Editing a minibinder against a probable thioesterase

The target was a probable thioesterase from Pseudomonadota, with the sequence: MARIKIELPDHFAFSTALPIYLSQINYGGHLDNALLLTLVSEARSRYFQSLGYTELDVEGLGIVLADAAVQYRSEAFHGETMVVDMAAEDFNRYGCDLIWRMCDQASGREVARGKSGIVFFDYGKRAIAEVPAAFRARFS

The starting design was a minibinder of 64 residues: GDAPFDYSYLYDIFYYKDGELIEQLAVLFFTDDPDDAAKAFNPEDFIDDDVDQVVVELIYSRRH

Predicted starting complex, target first:
């Protein structure tokens, strides 16, 4: 695997705000990677909802996570609200990357950036499926 | 719902230059073949002008 570099698009058309609760942060004094991934998962669900879909139904196919990478930039703390920007990039036959950036709402400080590699899945056939043409066309 | 992949693996990756931590990443892989995780990381692929040491730590592995 080559060194991972997360290049952001020039513009994010989607953004959502996700507050951080104290019970999610105080464990062990560490910023919890599981919390961060959970926030990204919620942002991803909202992203598909903003397009008129669900993660179980994008033109009749489901979305499943195949891989992810997170680049940490700074800590996040209780009382902060994370703004997550998200965009679909780098389409291939079976999916794309969801590129995202997480920043503190008040200060603009970047907490993390990353990408989530998704593939389309046909639950009826129980098989990986090609990206629906209608979905791909939204990003041409 | 049903899990399309049998396994997942979470790694932390730490990049250093001259003893200084310059970048920290987390990487999550899903796969049906656990041997893919053993082959996912090659430290030599991570070394460049900005990085002279890489530390990789497996955080967890899970069977779904």
């Amino acid at each position: 695997m080559a060194r991972i570099k997360i290049e952001l698009p020039d513009h994010f058309a989607f953004s959502t705000a996700l507050p951080i609760y104290l019970s999610q942060i105080n464990y062990g004094g560490h910023l919890d990677n599981a919390l961060l991934l959970t926030l990204v998962s919620e942002a991803r669900s909202r992203y598909f909802q903003s397009l008129g879909y669900t993660e179980l139904d994008v033109e009749g196919l489901g979305i499943v996570l195949a891989d992810a990478a997170v680049q940490y930039r700074s800590e996040a703390f209780h009382g902060e609200t994370m703004v997550v920007d998200m965009a679909a990039e780098d389409f291939n036959r079976y999916g794309c990357d969801l590129i995202w950036r997480m920043c503190d709402q008040a200060s603009g400080r970047e907490v993390a950036r990353g990408k989530s590699g998704i593939v389309f899945f046909d639950y009826g056939k129980r098989a990986i499926a090609e990206v629906p043409a209608a979905f791909r066309a939204r990003f041409s | 719902g049903d899990a399309p992949f049998d396994y997942s693996y979470l790694y932390d990756i730490f990049y250093y230059k001259d003893g200084e931590l310059i970048e920290q990443l987390a990487v999550l892989f899903f796969t049906d073949d656990p041997d893919d995780a053993a082959k996912a990381f090659n430290p030599e692929d991570f070394i460049d002008d900005d990085v002279d040491q890489v530390v990789v730590e497996l955080i967890y592995s899970r069977r779904h």

All structures and outcomes were computed rather than measured, with each edit judged from a prediction of the complex.

The first design changed the binder's Gln24 to Lys. This glutamine, on the second strand, made a backbone hydrogen bond with the target's Tyr72 and lay against it. The edit was predicted to be harmless, and the starting design remained the current lead. Lysine kept both contacts, probably because pairing between backbones depends little on which long, polar side chain is attached.

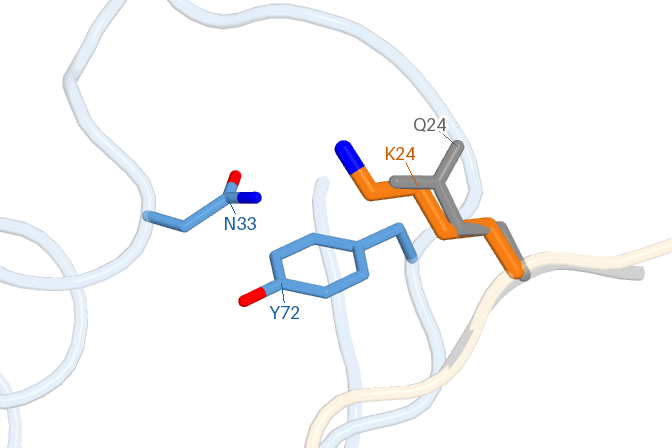
The binder's Gln24 to Lys edit beside target Asn33 and Tyr72, with the old side chain in gray, the new one in orange and target residues in blue. Dashes in these pictures mark polar contacts in a single prediction; the discussion ignores those that don't recur across predictions.

Next came Asp2 to Asn, in a binder loop that only grazed the target's Tyr123 and Arg126. Predicted stability stayed about the same, and the edit was not kept. Asn2 formed a hydrogen bond with Arg126, and binder Tyr15 gained one to the backbone of target Ile4. These extra polar contacts apparently added little, perhaps because water could satisfy the same groups.

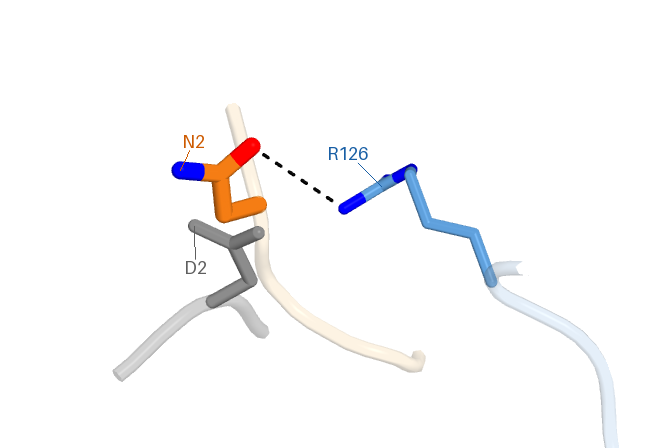
The binder's Asp2 to Asn edit, shown with target Arg126.

Three binder loop edits were then combined: Phe5 to Asp, Asp45 to Trp and Phe46 to Leu. On the target, Phe5 had rested against Ala66, Asp45 had touched Met1 and hydrogen bonded to its backbone, and Phe46 had contacted Met1 and Ala2. The set was predicted to destabilize the complex severely and was dropped. No reliable binding arrangement emerged, so new contacts could not be assigned. Putting a charge where a phenyl ring had met a nonpolar surface was a plausible cause, but no single edit could be blamed.

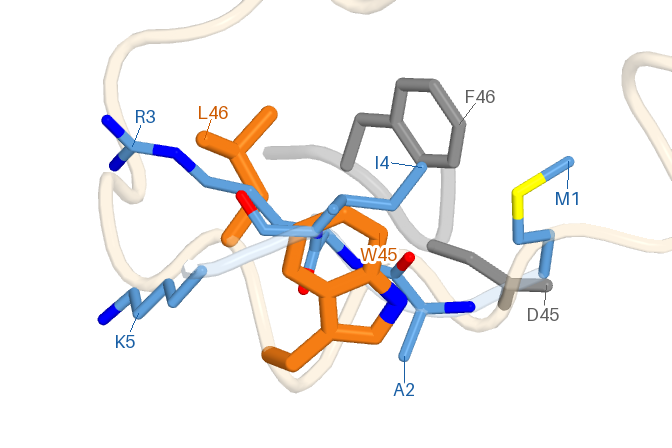
The binder's Asp45 to Trp and Phe46 to Leu edits, overlaid on the earlier design's pose beside target Met1 through Lys5.

The following design changed Leu25 to Ala on the binder's second strand, where leucine had touched the target's Ile4, Val70 and Gln71. This was predicted to stabilize the complex, and the design became the current lead. Alanine retained only the Ile4 contact, while binder Asp50 gained a salt bridge to target Arg3. The binder residues on either side of position 25 paired with the target's backbone, so a smaller side chain may have let the strands settle together more comfortably.

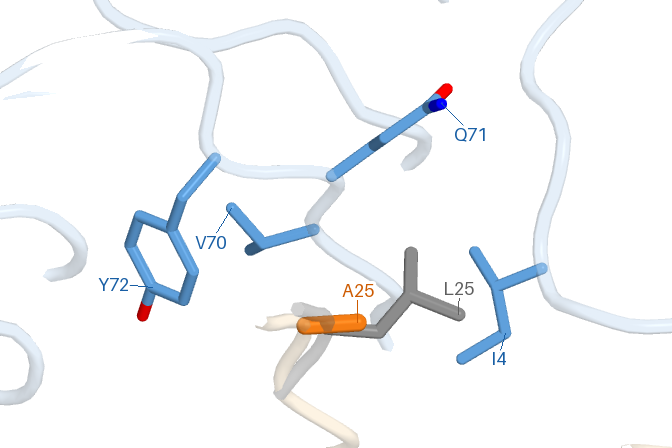
The binder's Leu25 to Ala edit among target Ile4, Val70, Gln71 and Tyr72.

With Ala25 in place, Asp49 to Met altered a binder loop residue that had no consistent partner on the target. The edit was predicted to be harmful and was discarded. Methionine reached the target's Ala2 and Arg3, and the binder's second strand gained some packing, but binder Asp48 lost its salt bridge to Arg3 and binder Val51 lost contact with the same arginine. The new nonpolar contacts seemingly failed to make up for disturbing the acidic loop around that positive charge.

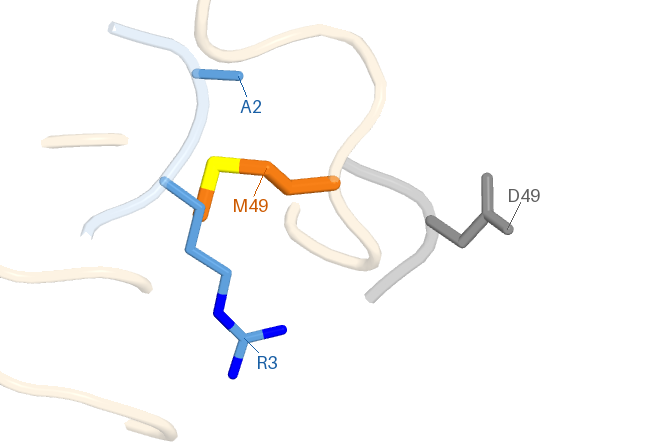
The binder's Asp49 to Met edit next to target Ala2 and Arg3.

In the same binder loop, Ile47 to Leu changed another residue without a lasting target contact. The prediction was essentially neutral, leaving the current lead in place. Leucine found no steady partner either. Binder Asp48 and Asp50 both lost their salt bridges to target Arg3 at no evident cost, which suggested that a lost bridge alone did not explain the previous result.

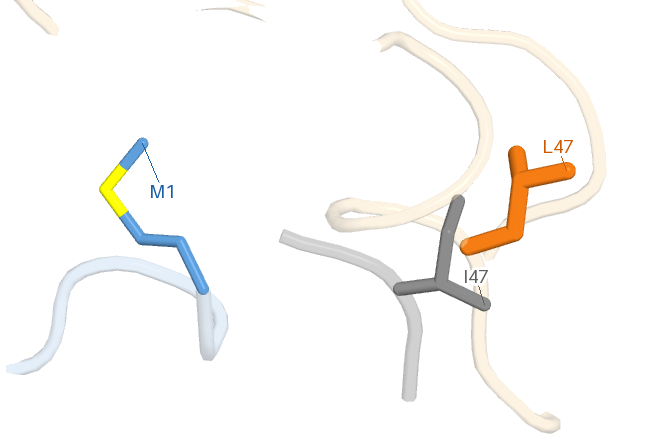
The binder's Ile47 to Leu edit, shown with target Met1.

The next design made four binder edits: Leu10 to Phe, Gln24 to Lys, Phe46 to Glu and Asp50 to Glu. Leu10, on the first strand, had touched target Ala34, and Gln24 had paired with target Tyr72. In the loop, Phe46 now only brushed the target's first three residues, and Asp50 had a salt bridge to target Arg3. Together the edits were predicted to be helpful, and all four entered the current lead. Phe10 reached target Leu37 as well as Ala34, Glu46 hydrogen bonded to the backbone of Arg3, and Lys24 and Glu50 preserved the earlier contacts. Fuller coverage of the target's nonpolar helix surface and an extra acid near Arg3 could both have contributed, but their effects were not separated.

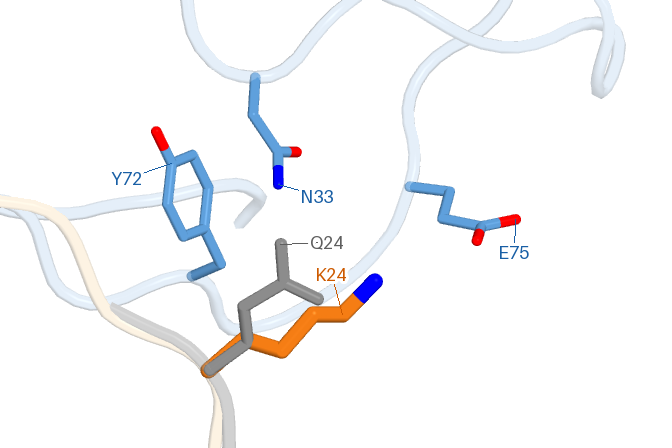
The binder's Gln24 to Lys edit with target Asn33, Tyr72 and Glu75.

Ala25 to Leu then restored the binder's original residue at a site where alanine touched only target Ile4. A large destabilization was predicted, so alanine stayed. Leucine contacted the target's Ile4 and Gln71, and no lost contact accounted for the drop. The direction agreed with the earlier edit at this position, supporting the idea that bulk here hindered the fit between the strands.

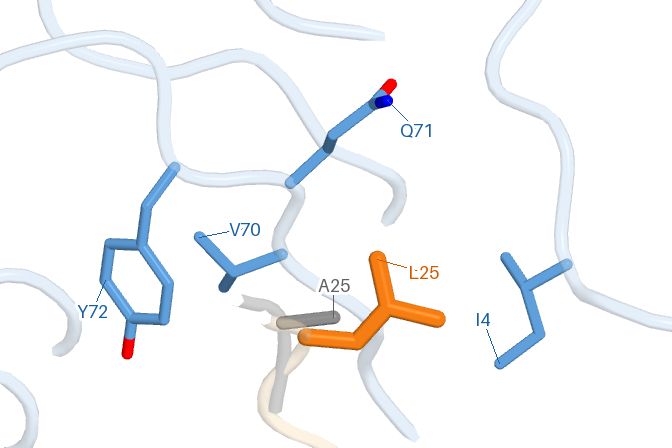
The binder's Ala25 to Leu edit among target Ile4, Val70, Gln71 and Tyr72.

Another design combined Asp12 to Met, Ala26 to Gly and Ala40 to Arg. On the binder's first strand, Asp12 had skimmed target Asn33 and Tyr72. On the second, Ala26 had paired with the backbone of target Val70 and leaned on Tyr72, while Ala40, in the binder's helix, had no regular target contact. The combination was predicted to stabilize the complex and was carried forward. Met12 settled against Asn33 and Tyr72, Gly26 kept the backbone bond but gave up the Tyr72 contact, and Arg40 had no steady partner. Binder Lys24 gained a salt bridge to target Glu75, while binder Glu23 lost its bonds to target Arg3 and Gln71. Methionine may have covered the tyrosine ring better than aspartate, with glycine making room, although no edit was tested alone.

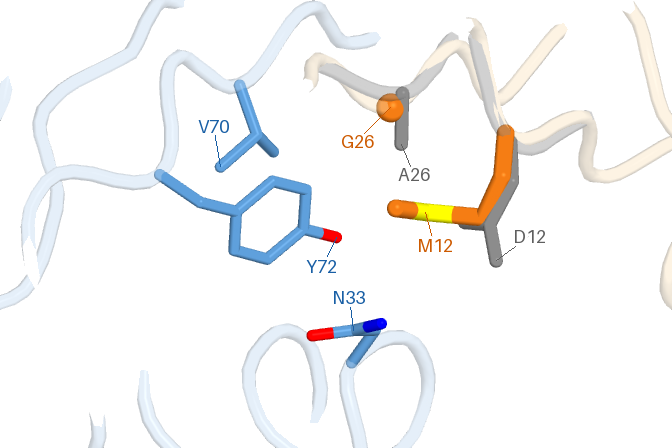
The binder's Ala26 to Gly and Asp12 to Met edits near target Asn33, Val70 and Tyr72.

Arg40 to Ile revisited that binder helix position, where arginine had not consistently reached the target. It was predicted to be harmless but no improvement, and arginine was retained. Isoleucine touched target Met1, and binder Glu23 regained its salt bridge to target Arg3. The similar showing of such different side chains suggested that position 40 contributed little at this stage.

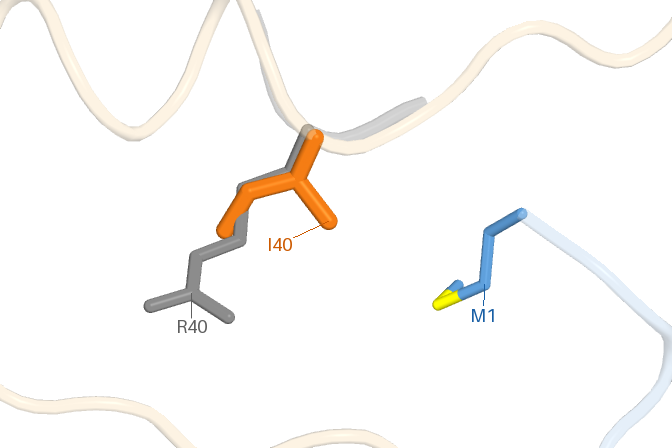
The binder's Arg40 to Ile edit beside target Met1.

Glu46 to Lys reversed the charge of a binder loop residue that now lay against target Met1. The complex was predicted to be about as stable as before, and the current lead stood. Lysine made only glancing contact with target Met1 and Ala2, while binder Glu23 recovered its bonds to target Arg3 and Gln71. A negative charge at position 46 therefore seemed unnecessary.

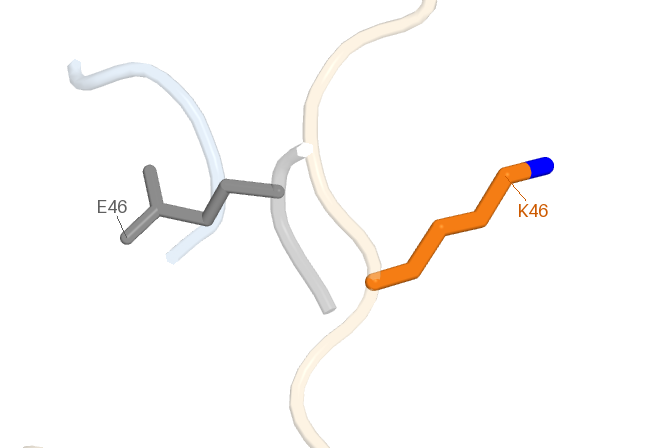
The binder's Glu46 to Lys edit, with the old binder overlaid on the new pose and no target residue near enough to draw.

Back on the binder's second strand, Leu28 to Thr replaced a residue that touched target Leu37 and paired with the backbone of target Ala68. The edit was predicted to be very harmful and was rejected. Threonine kept the backbone bond but lost Leu37. Elsewhere, binder Asp2 and Asp48 lost their bonds to target Arg126 and Arg3, respectively. Although threonine generally suits strands, it was probably too short and polar to cover this hydrophobic patch.

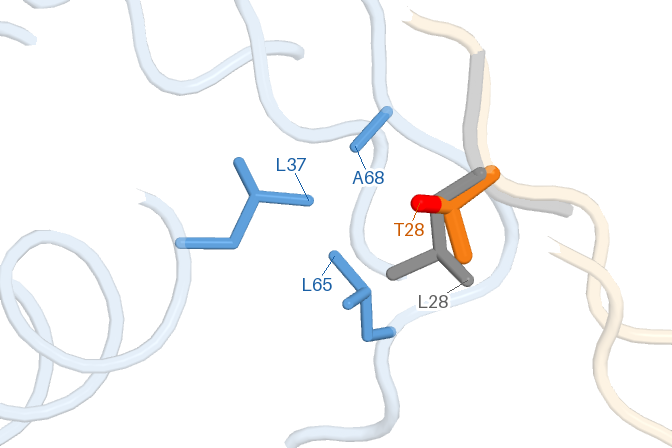
The binder's Leu28 to Thr edit with target Leu37, Leu65 and Ala68.

Gly26 to Trp, Glu46 to Ile and Val51 to Gln were tried together. The binder's Gly26 had paired with target Val70, while its loop residues Glu46 and Val51 had touched target Met1 and Arg3, respectively. This design was predicted to destabilize the complex greatly and was set aside. The binder could no longer be placed on the target with confidence. A bulky indole in the middle of the paired strand may have prevented the backbones from meeting, though the other two edits could have shared responsibility.

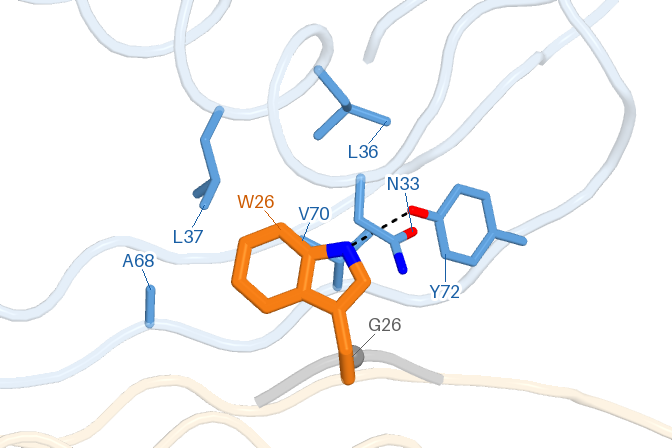
The binder's Gly26 to Trp edit amid target Asn33, Leu36, Leu37, Ala68, Val70 and Tyr72.

Phe10 to Tyr added a hydroxyl to the binder ring that sat against the target's Asn33, Ala34 and Leu37. The edit was predicted to be harmful, so phenylalanine remained. Tyrosine kept Ala34 and Leu37 and hydrogen bonded to target Tyr72, but lost Asn33. The bonds from binder Asp2 to target Arg126 and from binder Asp48 to target Arg3 also disappeared. The new hydrogen bond may not have repaid the cost of drawing a hydroxyl out of water and fitting it into the interface.

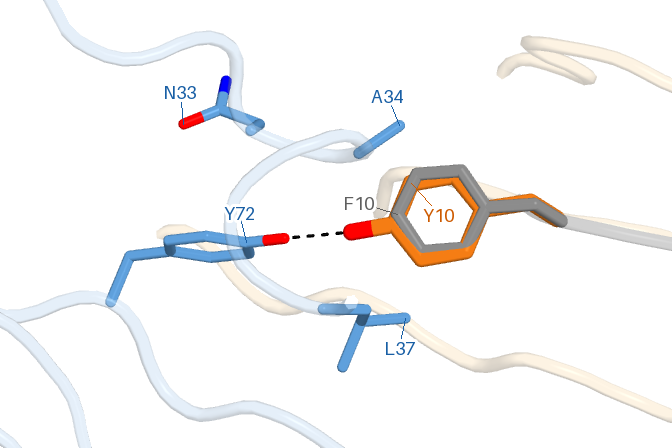
The binder's Phe10 to Tyr edit beside target Asn33, Ala34, Leu37 and Tyr72.

Glu46 to Tyr put an aromatic ring at the binder loop position that rested on target Met1. No appreciable change in stability was predicted, and glutamate was kept. Tyrosine touched target Met1 and Ala2, binder Asp45 bonded to the backbone of Met1, and binder Glu23 again engaged target Arg3 and Gln71. With acidic, basic and aromatic residues faring alike, this site appeared to be a forgiving edge of the interface.

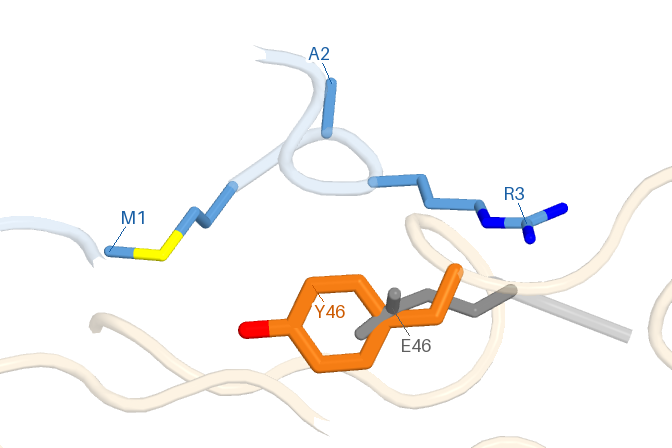
The binder's Glu46 to Tyr edit near target Met1, Ala2 and Arg3.

Glu44 to Asp shortened a binder loop residue that had no persistent target contact. This was predicted to stabilize the complex, and the design became the current lead. Aspartate made no steady contact either. Elsewhere, binder Asp2 exchanged a backbone hydrogen bond for a salt bridge with target Arg126, and binder Pro4 and Ile13 reached target Ile128 and Met1, respectively. Binder Phe10 lost target Asn33, and binder Leu28 lost target Leu37. A shift in the loop's preferred shape was possible, but the contacts did not explain the gain.

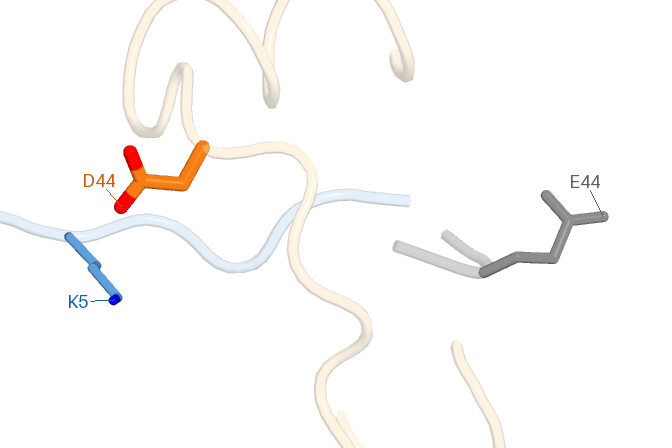
The binder's Glu44 to Asp edit with target Lys5, the old binder overlaid on the new pose.

That design was the best overall, predicted to form a far more stable complex than the starting design. It carried Leu10 to Phe, Asp12 to Met, Gln24 to Lys, Leu25 to Ala, Ala26 to Gly, Ala40 to Arg, Glu44 to Asp, Phe46 to Glu and Asp50 to Glu.

Its sequence was: GDAPFDYSYFYMIFYYKDGELIEKAGVLFFTDDPDDAAKRFNPDDEIDDEVDQVVVELIYSRRH

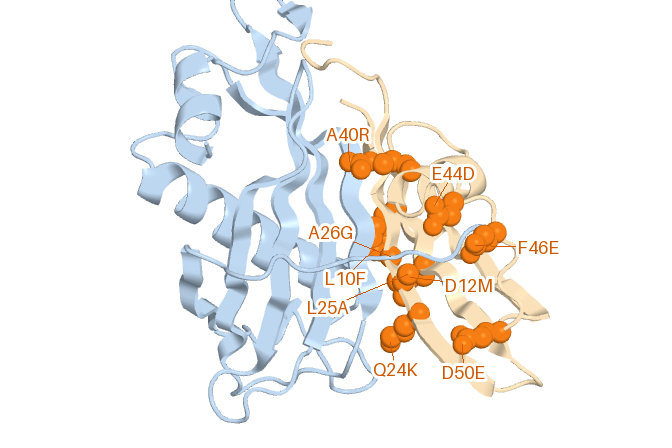
The whole final complex, with the target in pale blue, the binder in pale orange and side chains that differ from the start as orange spheres.

The predictions favored a binder whose positions 24, 26 and 28 paired with the backbone of target Tyr72, Val70 and Ala68. Along that binder strand they preferred a small alanine at 25 and a hydrophobic leucine at 28, which ended up against target Leu65 and Ala68. Binder Phe10 covered target Ala34 and Leu37, and binder Met12 lay on target Asn33 and Tyr72, though both arrived in groups of edits, as did Gly26. Acids at binder positions 23, 48 and 50 surrounded target Arg3, and aspartate was favored over glutamate at 44. In the final model, binder Pro4, Phe5 and Phe41 supplied further nonpolar packing, and binder Arg40 formed salt bridges with target Asp67 and Asp97, but the worth of these contacts was not isolated. Binder position 46 tolerated varied chemistry. The predictions argued against bulk at binder position 25 and possibly 26, a short polar residue at 28, a ring hydroxyl at 10, and methionine in place of the acid at 49.